# Reshaping a Minibinder for the Copper Chaperone PCu(A)C

The target is the bacterial copper chaperone PCu(A)C.

Target sequence: MRWYCAMLLSAGVTSLWAQGTVTLHGFWARPAGKAIPSAAYGVIHNRGTRADTLLEAASPQARRVELHETVRDTAGRMRMQKLERLVVPAGDSVVLRPGGLHLMLYELQQALRPGDTLQLRLRFAQAGWQQVQCPVGPPPRLRRQPPEMPHEHRH

Starting binder sequence: ELIAEQYAEKESGNIYKVYLRVKKENSPKGIEPSFTISKESSVDEVKKLYSKAVSKLKSKINSPALERYLADFQIFALEILDLLKEQ

Predicted starting complex, target first:
Amino acid sequence: MRWYCAMLLSAGVTSLWAQGTVTLHGFWARPAGKAIPSAAYGVIHNRGTRADTLLEAASPQARRVELHETVRDTAGRMRMQKLERLVVPAGDSVVLRPGGLHLMLYELQQALRPGDTLQLRLRFAQAGWQQVQCPVGPPPRLRRQPPEMPHEHRH
Amino acid sequence: ELIAEQYAEKESGNIYKVYLRVKKENSPKGIEPSFTISKESSVDEVKKLYSKAVSKLKSKINSPALERYLADFQIFALEILDLLKEQ
Repeated sequence: MRWYCAMLLSAGVTSLWAQGTVTLHGFWARPAGKAIPSAAYGVIHNRGTRADTLLEAASPQARRVELHETVRDTAGRMRMQKLERLVVPAGDSVVLRPGGLHLMLYELQQALRPGDTLQLRLRFAQAGWQQVQCPVGPPPRLRRQPPEMPHEHRH
Repeated sequence: ELIAEQYAEKESGNIYKVYLRVKKENSPKGIEPSFTISKESSVDEVKKLYSKAVSKLKSKINSPALERYLADFQIFALEILDLLKEQ
């Protein structure tokens, strides 16, 4: 009885870690015409106790998705370059934003119009595949947002 | 064989000059059209400036690889505009 109970608890904890350690928030995508490149942005949060690494991105609506970064060089010039991977430190967040980190979407199979939704999948070394729905439209910070937790659930 | 990069230099607090540089790997010279984006620029104005720069590149460079770099240039220009409008 002691060994079976311990094995069940370990399996439950392992399953929770595999599914919930990385969370994706505030994702959105630029409007773009068919075959015109688009970009996606948002926040990646790692709730785990170990660093995780974004290794791959994909969408059924684009032929290819690449991770890119806009950086400042030593002369203060802004440049865009491809990244092969992105580390998300334990207990920390990484922000994808215009002028910084972003996901390039190449060769869209259909236009992305305001009000559409982009299906985005991100593969992490530890957390595996994570999926998010990205509203297509303007940046979400055009207005203030209320807190995430509703009052009525608290009494 | 193409070497391509996009970069931007701040001209003032509300203005960037954007460069779209392309050259062949073994050539000492390339083509580097540029244009200015300000906080007051519209998306349509940026797309028009981009289109003019693309026309200049295509008039000098006959390579299928150019199309991929043109995609990156367009997104880069729009990100510079977004950055300026957030200020």

Every structure and every binding outcome below comes from computer prediction, so treat each one as a reasonable guess and not as a laboratory measurement.

## 1. E5Y

Is binding impaired by E5Y, an edit in the loop just before the binder's first strand?

Yes, it is predicted to be impaired, so the starting design remains the running best. In that design, the binder's Glu5 forms a salt bridge with the target's Arg79. Tyr5 makes no steady contact with the target. Elsewhere, the binder's Ala71 loses its packing on Tyr106 and Ile75 loses Ser38, while Gln74 gains contact with Ile36. A likely reason is that an uncharged tyrosine cannot replace the attraction between glutamate and arginine.

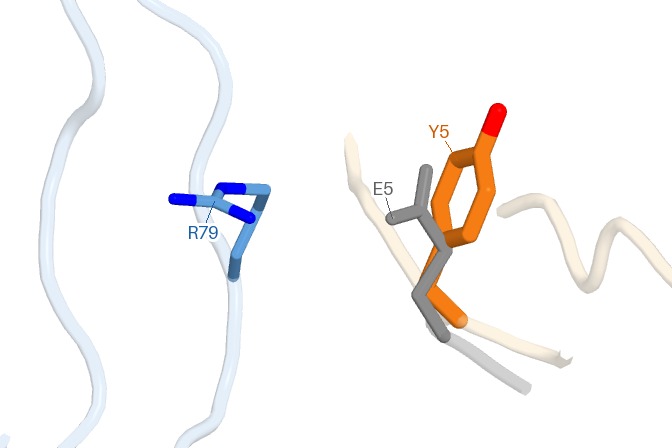
Close-up of E5Y with the target's Arg79; the old side chain is gray, the new one orange and the target's residues blue. Throughout, dashed lines are the polar contacts of just the one model drawn; the description keeps to bonds found in a majority of the models.

## 2. E9D

Up, down, or flat: how does E9D, in the binder's first strand, affect binding?

Up, according to the prediction, and E9D is carried forward in the new running best. Glu9 packs against the target's Arg77 without forming a salt bridge, whereas Asp9 does form one. Both side chains are negative, so the edit changes length and not charge; the shorter acid may simply suit this spot better. Around it, the binder's Arg68 gains packing on Tyr106, while Glu79 gives up a hydrogen bond to Thr70.

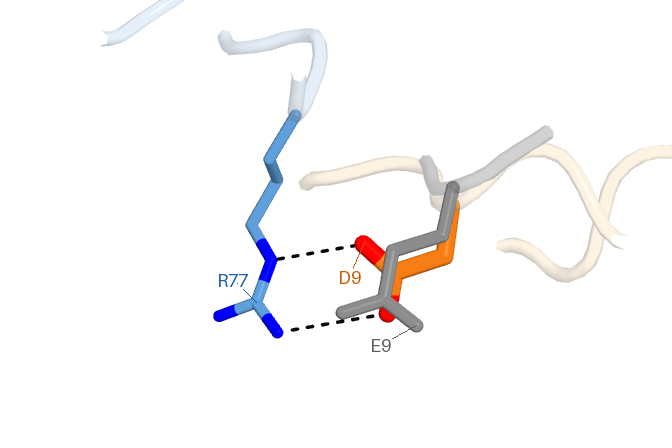
Close-up of E9D with the target's Arg77.

## 3. Q6Y

How does the Q6Y variant, also edited in the first strand, fare against the target compared with the running best?

It is expected to fare worse, and the edit is dropped. The side chain of Gln6 hydrogen-bonds to the backbone of the target's Met80 and also packs on that residue. Tyr6 keeps the packing but not the hydrogen bond. Three neighboring contacts disappear as well: Glu5 with Arg79, Tyr16 with Met78, and Ala71 with Tyr106. The loss of a polar contact probably matters here, since the tyrosine still touches Met80.

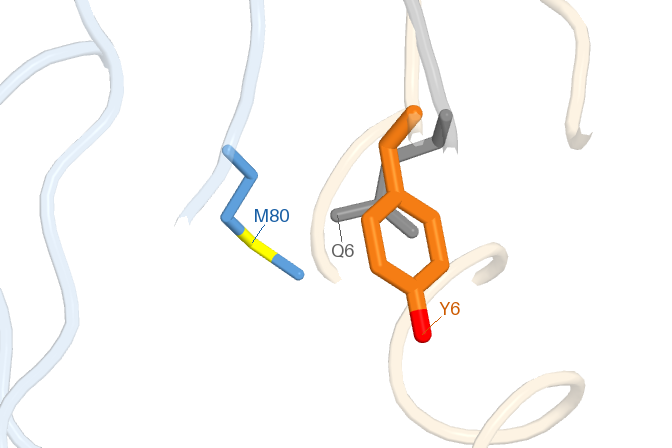
Close-up of Q6Y with the target's Met80.

## 4. Q74Y

What happens to binding when the binder carries Q74Y, in its second helix?

Binding probably improves, and Q74Y joins E9D in the running best. Gln74 only grazes the target's Ile36 and Pro37, two loop residues. Tyr74 packs firmly on both. The likely reason is that a large aromatic ring covers this nonpolar patch better than a smaller, polar glutamine does. The binder's Glu79 also regains its hydrogen bond to Thr70.

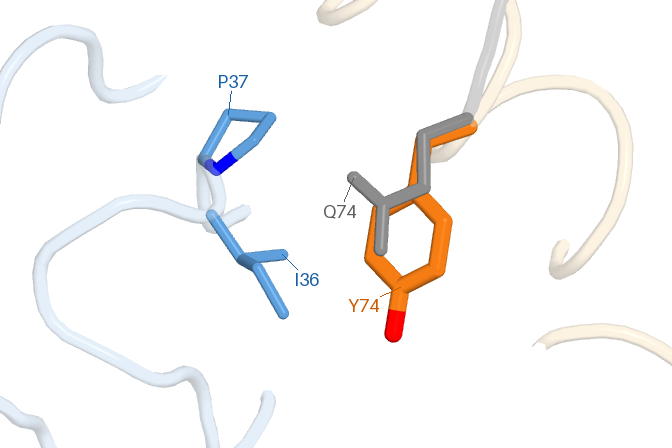
Close-up of Q74Y with the target's Ile36 and Pro37.

## 5. E5Y + I75Q + E79Q

Would a variant with E5Y in the loop, plus I75Q and E79Q in the second helix, bind better or worse than the running best?

Much worse, by prediction, and none of the three edits is kept. Tyr5 makes only slight contact with Arg79 and has no salt bridge. Ile75 packs on the target's Pro37, Ser38, Ala39 and Met104, but Gln75 reaches only Met104. Glu79 hydrogen-bonds to Tyr41, Thr70, His102 and the backbone of Gly99; Gln79 keeps only His102. Trading a greasy side chain for a polar one and removing a negative charge could both hurt, but this variant cannot divide the blame.

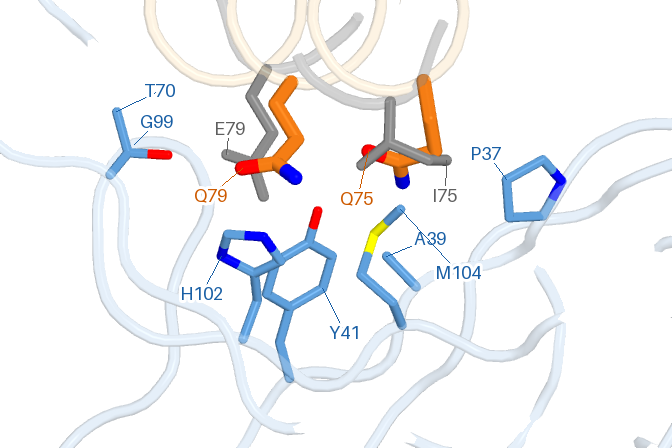
Close-up of E79Q and I75Q with the target's Pro37, Ala39, Tyr41, Thr70, Gly99, His102 and Met104.

## 6. Y7F + A71Q + I75K

Is binding impaired by Y7F in the first strand together with A71Q and I75K in the second helix?

Yes, and the predicted loss is large; the running best stands. Phe7 still packs on Arg77 and adds Arg79, so its own contacts hold up. Ala71 packs on the target's Pro37 and Tyr106, but Gln71 finds no steady partner. Lys75 gives up Ser38 and Ala39, although it keeps Pro37 and Met104 and gains Met80 and Tyr106. Asp9 also loses its salt bridge with Arg77. One plausible factor is the placement of a charged lysine where a nonpolar isoleucine had been, but the edits were not separated.

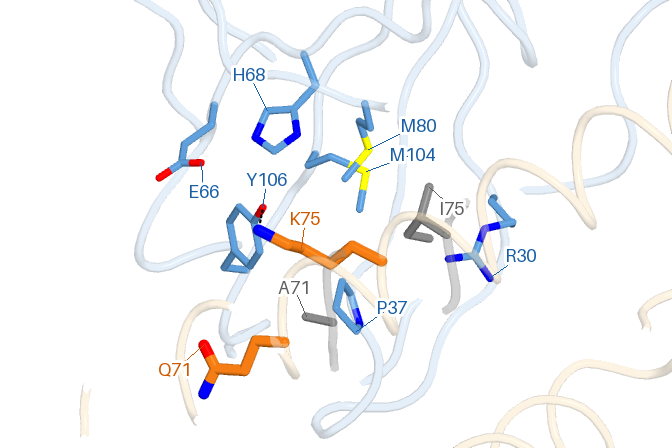
Close-up of I75K and A71Q with the target's Arg30, Pro37, Glu66, His68, Met80, Met104 and Tyr106.

## 7. I80Q

Up, down, or flat: how does I80Q, farther along the second helix, affect binding?

Down, the model suggests, so Ile80 stays. It packs on the target's Met78, which Gln80 scarcely reaches. Polar glutamine is probably a poorer match than isoleucine for methionine's nonpolar side chain. Phe76 gains contact with Thr70, but Arg68 loses its hydrogen bond to Tyr106.

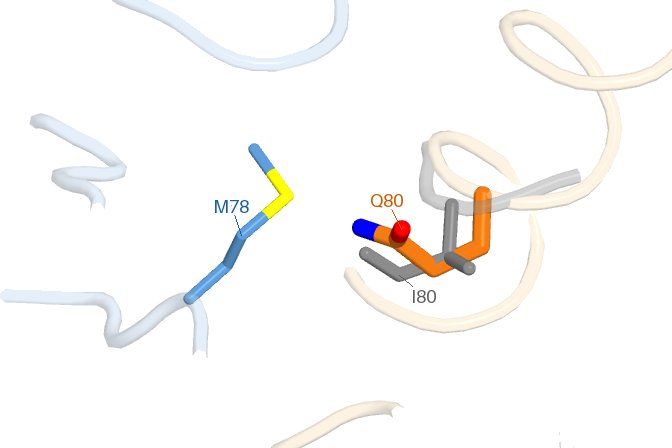
Close-up of I80Q with the target's Met78.

## 8. A8Y

How does the A8Y variant, with its edit in the middle of the first strand, fare against the running best?

It is predicted to fare worse, and Ala8 is retained. In the running best, Ala8 and the target's Met78 are joined by a hydrogen bond between their backbones. With Tyr8, the whole binder settles in a shifted position. The new side chain packs on Met78 and Pro150 and hydrogen-bonds to the backbone of Pro150. Gln6 takes over the backbone pairing with Met78 but loses its packing on Met80, and Asp9 loses its salt bridge with Arg77. Tyrosine's bulk may be what displaces the strand.

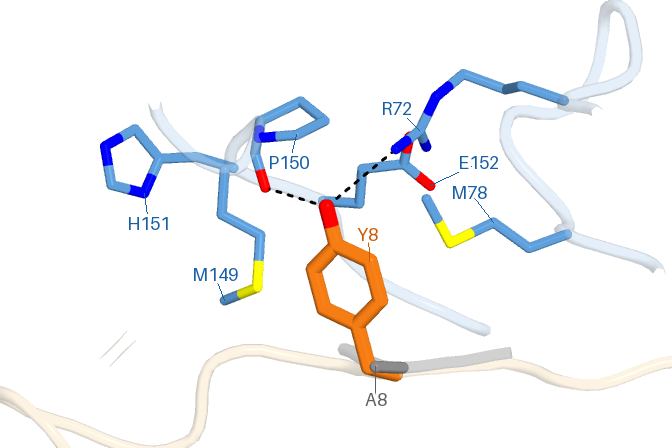
Close-up of A8Y, with the old binder laid onto the new pose, and the target's Arg72, Met78, Met149, Pro150, His151 and Glu152.

## 9. E25S

What happens to binding when the binder carries E25S, in a loop?

Binding probably stays level, and the running best is left unchanged. Neither Glu25 nor Ser25 makes steady contact with the target. The edit swaps a charged side chain for a small polar one, but it does so away from the interface, which probably explains why little changes.

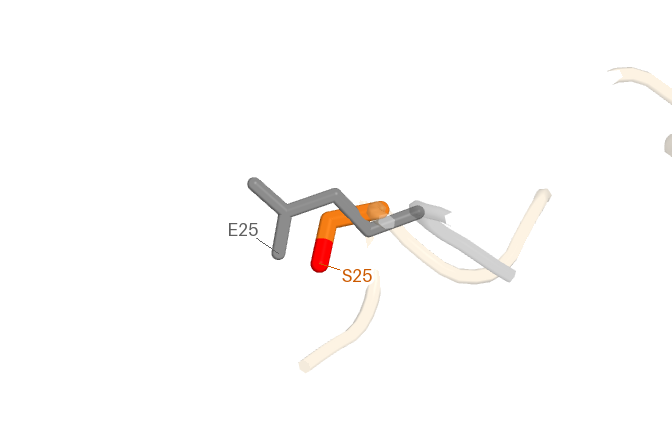
Close-up of E25S, with no target residue close enough to be drawn.

## 10. R68I

Would the R68I variant, edited in the second helix, bind the target better or worse than the running best?

Worse, according to the prediction, so Arg68 stays. It forms a salt bridge with the target's Glu66, and it both hydrogen-bonds to and packs on Tyr106. It also sits near Arg64, which carries the same positive charge. Ile68 loses all the favorable contacts and only brushes Arg64. Isoleucine has no charge to pair with Glu66, which probably outweighs any relief from the repulsion.

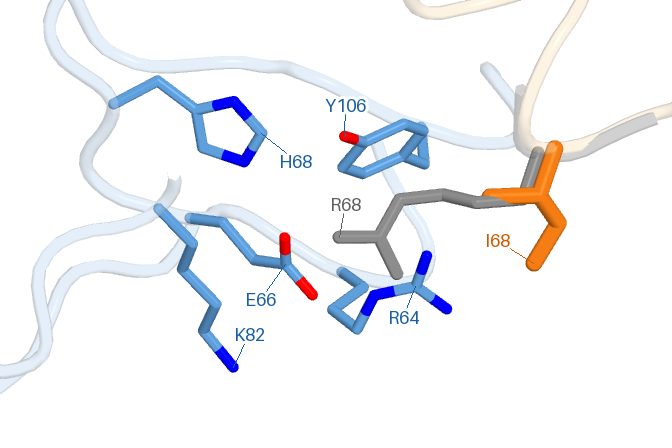
Close-up of R68I with the target's Arg64, Glu66, His68, Lys82 and Tyr106.

## 11. A8V + R68W + L78D

Is binding impaired by A8V in the first strand combined with R68W and L78D in the second helix?

Yes, severely, by prediction, and all three edits are dropped. In the running best, Ala8 pairs with Met78 through the backbone, Arg68 engages Glu66 and Tyr106, and Leu78 packs on the target's Arg30. For this variant, the model does not settle on a trustworthy placement of the binder, so the new contacts cannot be read. The contacts therefore do not explain the drop, and no single edit can be blamed.

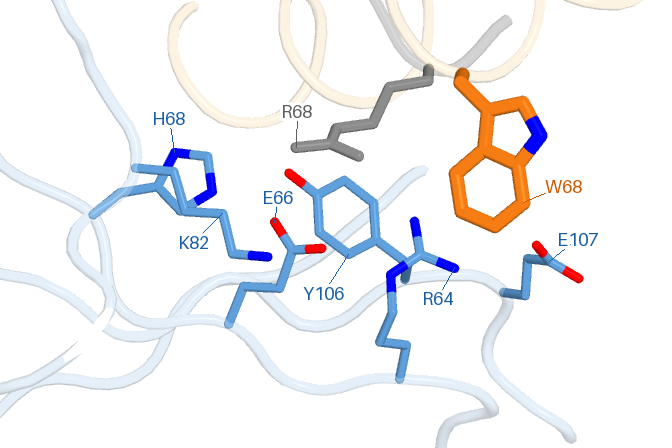
Close-up of R68W, laid onto the earlier design's pose, with the target's Arg64, Glu66, His68, Lys82, Tyr106 and Glu107.

## 12. D9Y

Up, down, or flat: how does D9Y, at the first-strand position edited earlier, affect binding?

Flat, as far as the prediction can tell, so Asp9 remains. Asp9 both packs on the target's Arg77 and forms a salt bridge with it; Tyr9 only packs. An aromatic ring can lie favorably against an arginine, which may make up for the missing charge pair. The salt bridge therefore does not look essential here.

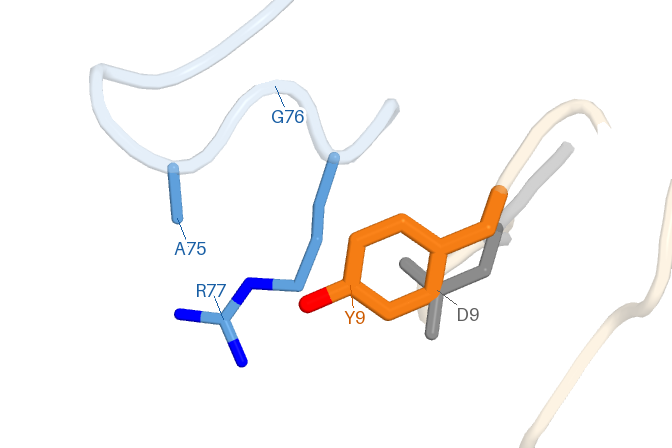
Close-up of D9Y with the target's Ala75, Gly76 and Arg77.

## 13. E5P + Y7I + R68K

How does a variant with E5P before the first strand, Y7I within it and R68K in the second helix fare against the running best?

It is expected to fare better, and all three edits are carried forward. Pro5 makes no steady contact, so the salt bridge from Glu5 to Arg79 is gone. Ile7 packs on Arg77, as Tyr7 did. Lys68 keeps the salt bridge with Glu66 and both contacts with Tyr106, but is no longer listed close to the like-charged Arg64. Easing that repulsion may help, though the gain belongs to the three edits together. Ala8 also gains packing on Met78, while Glu79 loses its hydrogen bond to Thr70.

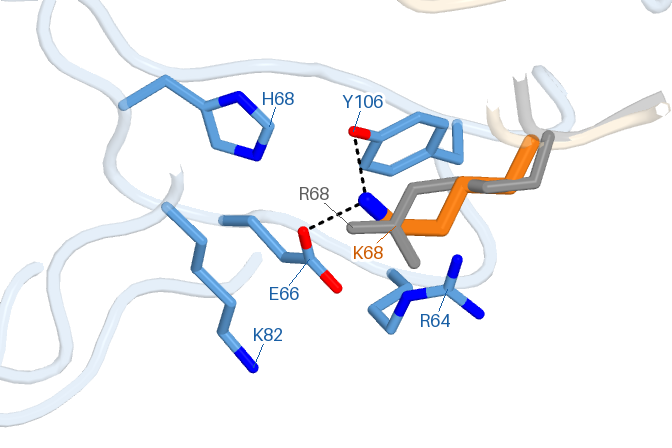
Close-up of R68K with the target's Arg64, Glu66, His68, Lys82 and Tyr106.

## 14. Q6V + A8I + E79L

What happens to binding when the binder carries Q6V and A8I in the first strand and E79L in the second helix?

Binding probably deteriorates, and the edits are not kept. Val6 loses Gln6's contacts with Met80, touching Met78 and Arg79 only lightly. Ile8 keeps both the backbone pairing and the packing on Met78. Leu79 packs on Ala39, Met80 and His102 but has none of Glu79's hydrogen bonds to Tyr41, His102 and the backbone of Gly99. The binder also shifts, and Lys68 loses its salt bridge with Glu66. Replacing polar side chains with nonpolar ones at positions 6 and 79 may contribute, but the shares cannot be separated.

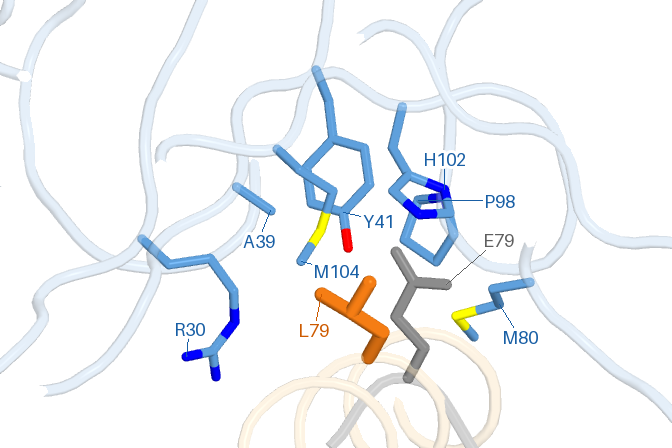
Close-up of E79L with the target's Arg30, Ala39, Tyr41, Met80, Pro98, His102 and Met104.

## 15. E79K

Would the E79K variant, with this single edit in the second helix, bind better or worse than the running best?

Far worse, the model predicts, so Glu79 stays. Lys79 packs on Met80 and His102 and hydrogen-bonds to His102, but the contacts with Tyr41, Pro98 and Gly99 vanish. Lys68 loses its salt bridge with Glu66 too. Reversing the charge from negative to positive is the likeliest problem, since the target's Arg30 lies nearby.

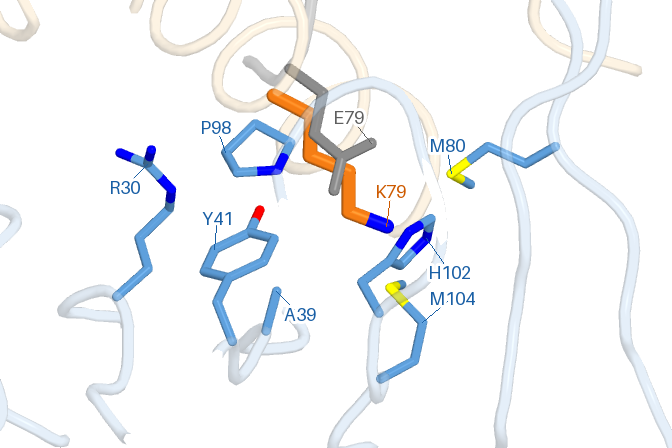
Close-up of E79K with the target's Arg30, Ala39, Tyr41, Met80, Pro98, His102 and Met104.

## 16. E79P

Is binding impaired by E79P, at the same position in the second helix?

Yes, and the predicted drop is again large; Glu79 is kept. The model offers no dependable placement for this variant, so there are no new contacts to compare with Glu79's network. Proline commonly disrupts helices, which may be the cause here.

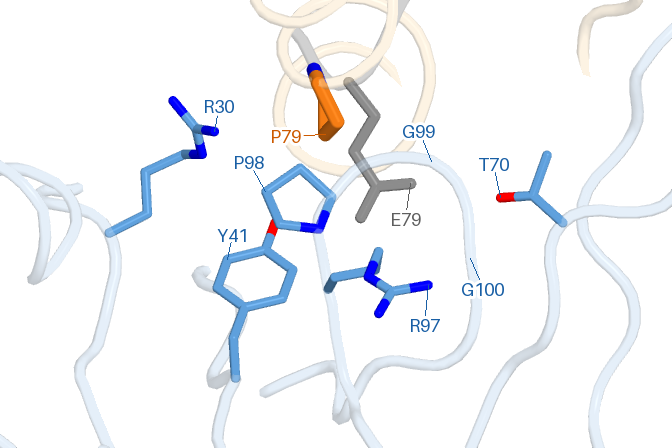
Close-up of E79P with the target's Arg30, Tyr41, Thr70, Arg97, Pro98, Gly99 and Gly100.

## The best design overall

The strongest prediction belongs to the variant that introduced E5P + Y7I + R68K on top of E9D and Q74Y. With these five edits, it is predicted to bind far better than the starting design.

Best binder sequence: ELIAPQIADKESGNIYKVYLRVKKENSPKGIEPSFTISKESSVDEVKKLYSKAVSKLKSKINSPALEKYLADFYIFALEILDLLKEQ

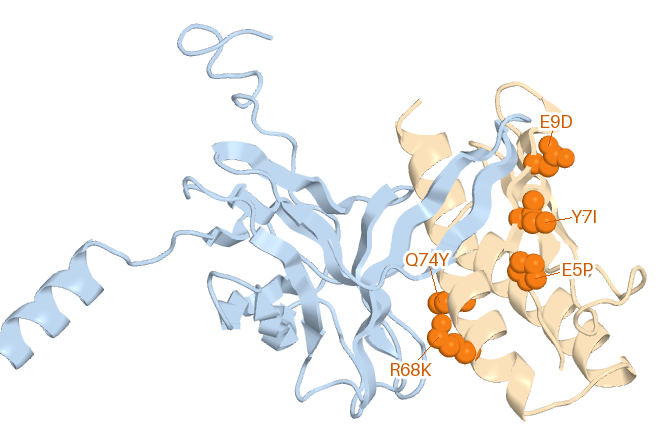
The whole final complex, with the target pale blue, the binder pale orange and the side chains that differ from the start shown as orange spheres.

## What this target wants from a binder

The predictions favor a second helix that mixes nonpolar packing with a few well-placed charges. Position 79 is the clearest case: keep glutamate, which reaches Tyr41, His102 and Gly99. Lysine and proline each fail badly there on their own, and glutamine and leucine appear only in losing combinations.

At position 68, favor a positive side chain that can pair with Glu66 and contact Tyr106. Isoleucine alone is worse; lysine arrives in a winning combination, so its edge over arginine is unproven. At position 74, a large aromatic suits Ile36 and Pro37. Keep isoleucine at 80 to cover Met78, and preferably at 75, where polar or charged replacements appear only in losing groups. Small Ala71 also looks worth keeping, on similarly shared evidence.

In the first strand, favor Gln6 for its polar contact with Met80, and a small residue at position 8, where tyrosine shifts the binder. Ile8 keeps its local contacts in a losing group, so bulk there is not fully judged. Position 9 is more forgiving: aspartate is predicted to beat glutamate, and tyrosine matches aspartate. Positions 5 and 7 remain unsettled, because their favorable edits came bundled. Position 25, away from the interface, offers little to gain from the one edit tried.

Above all, avoid stripping polar partners from Glu79 or placing polar groups where Ile80 meets Met78.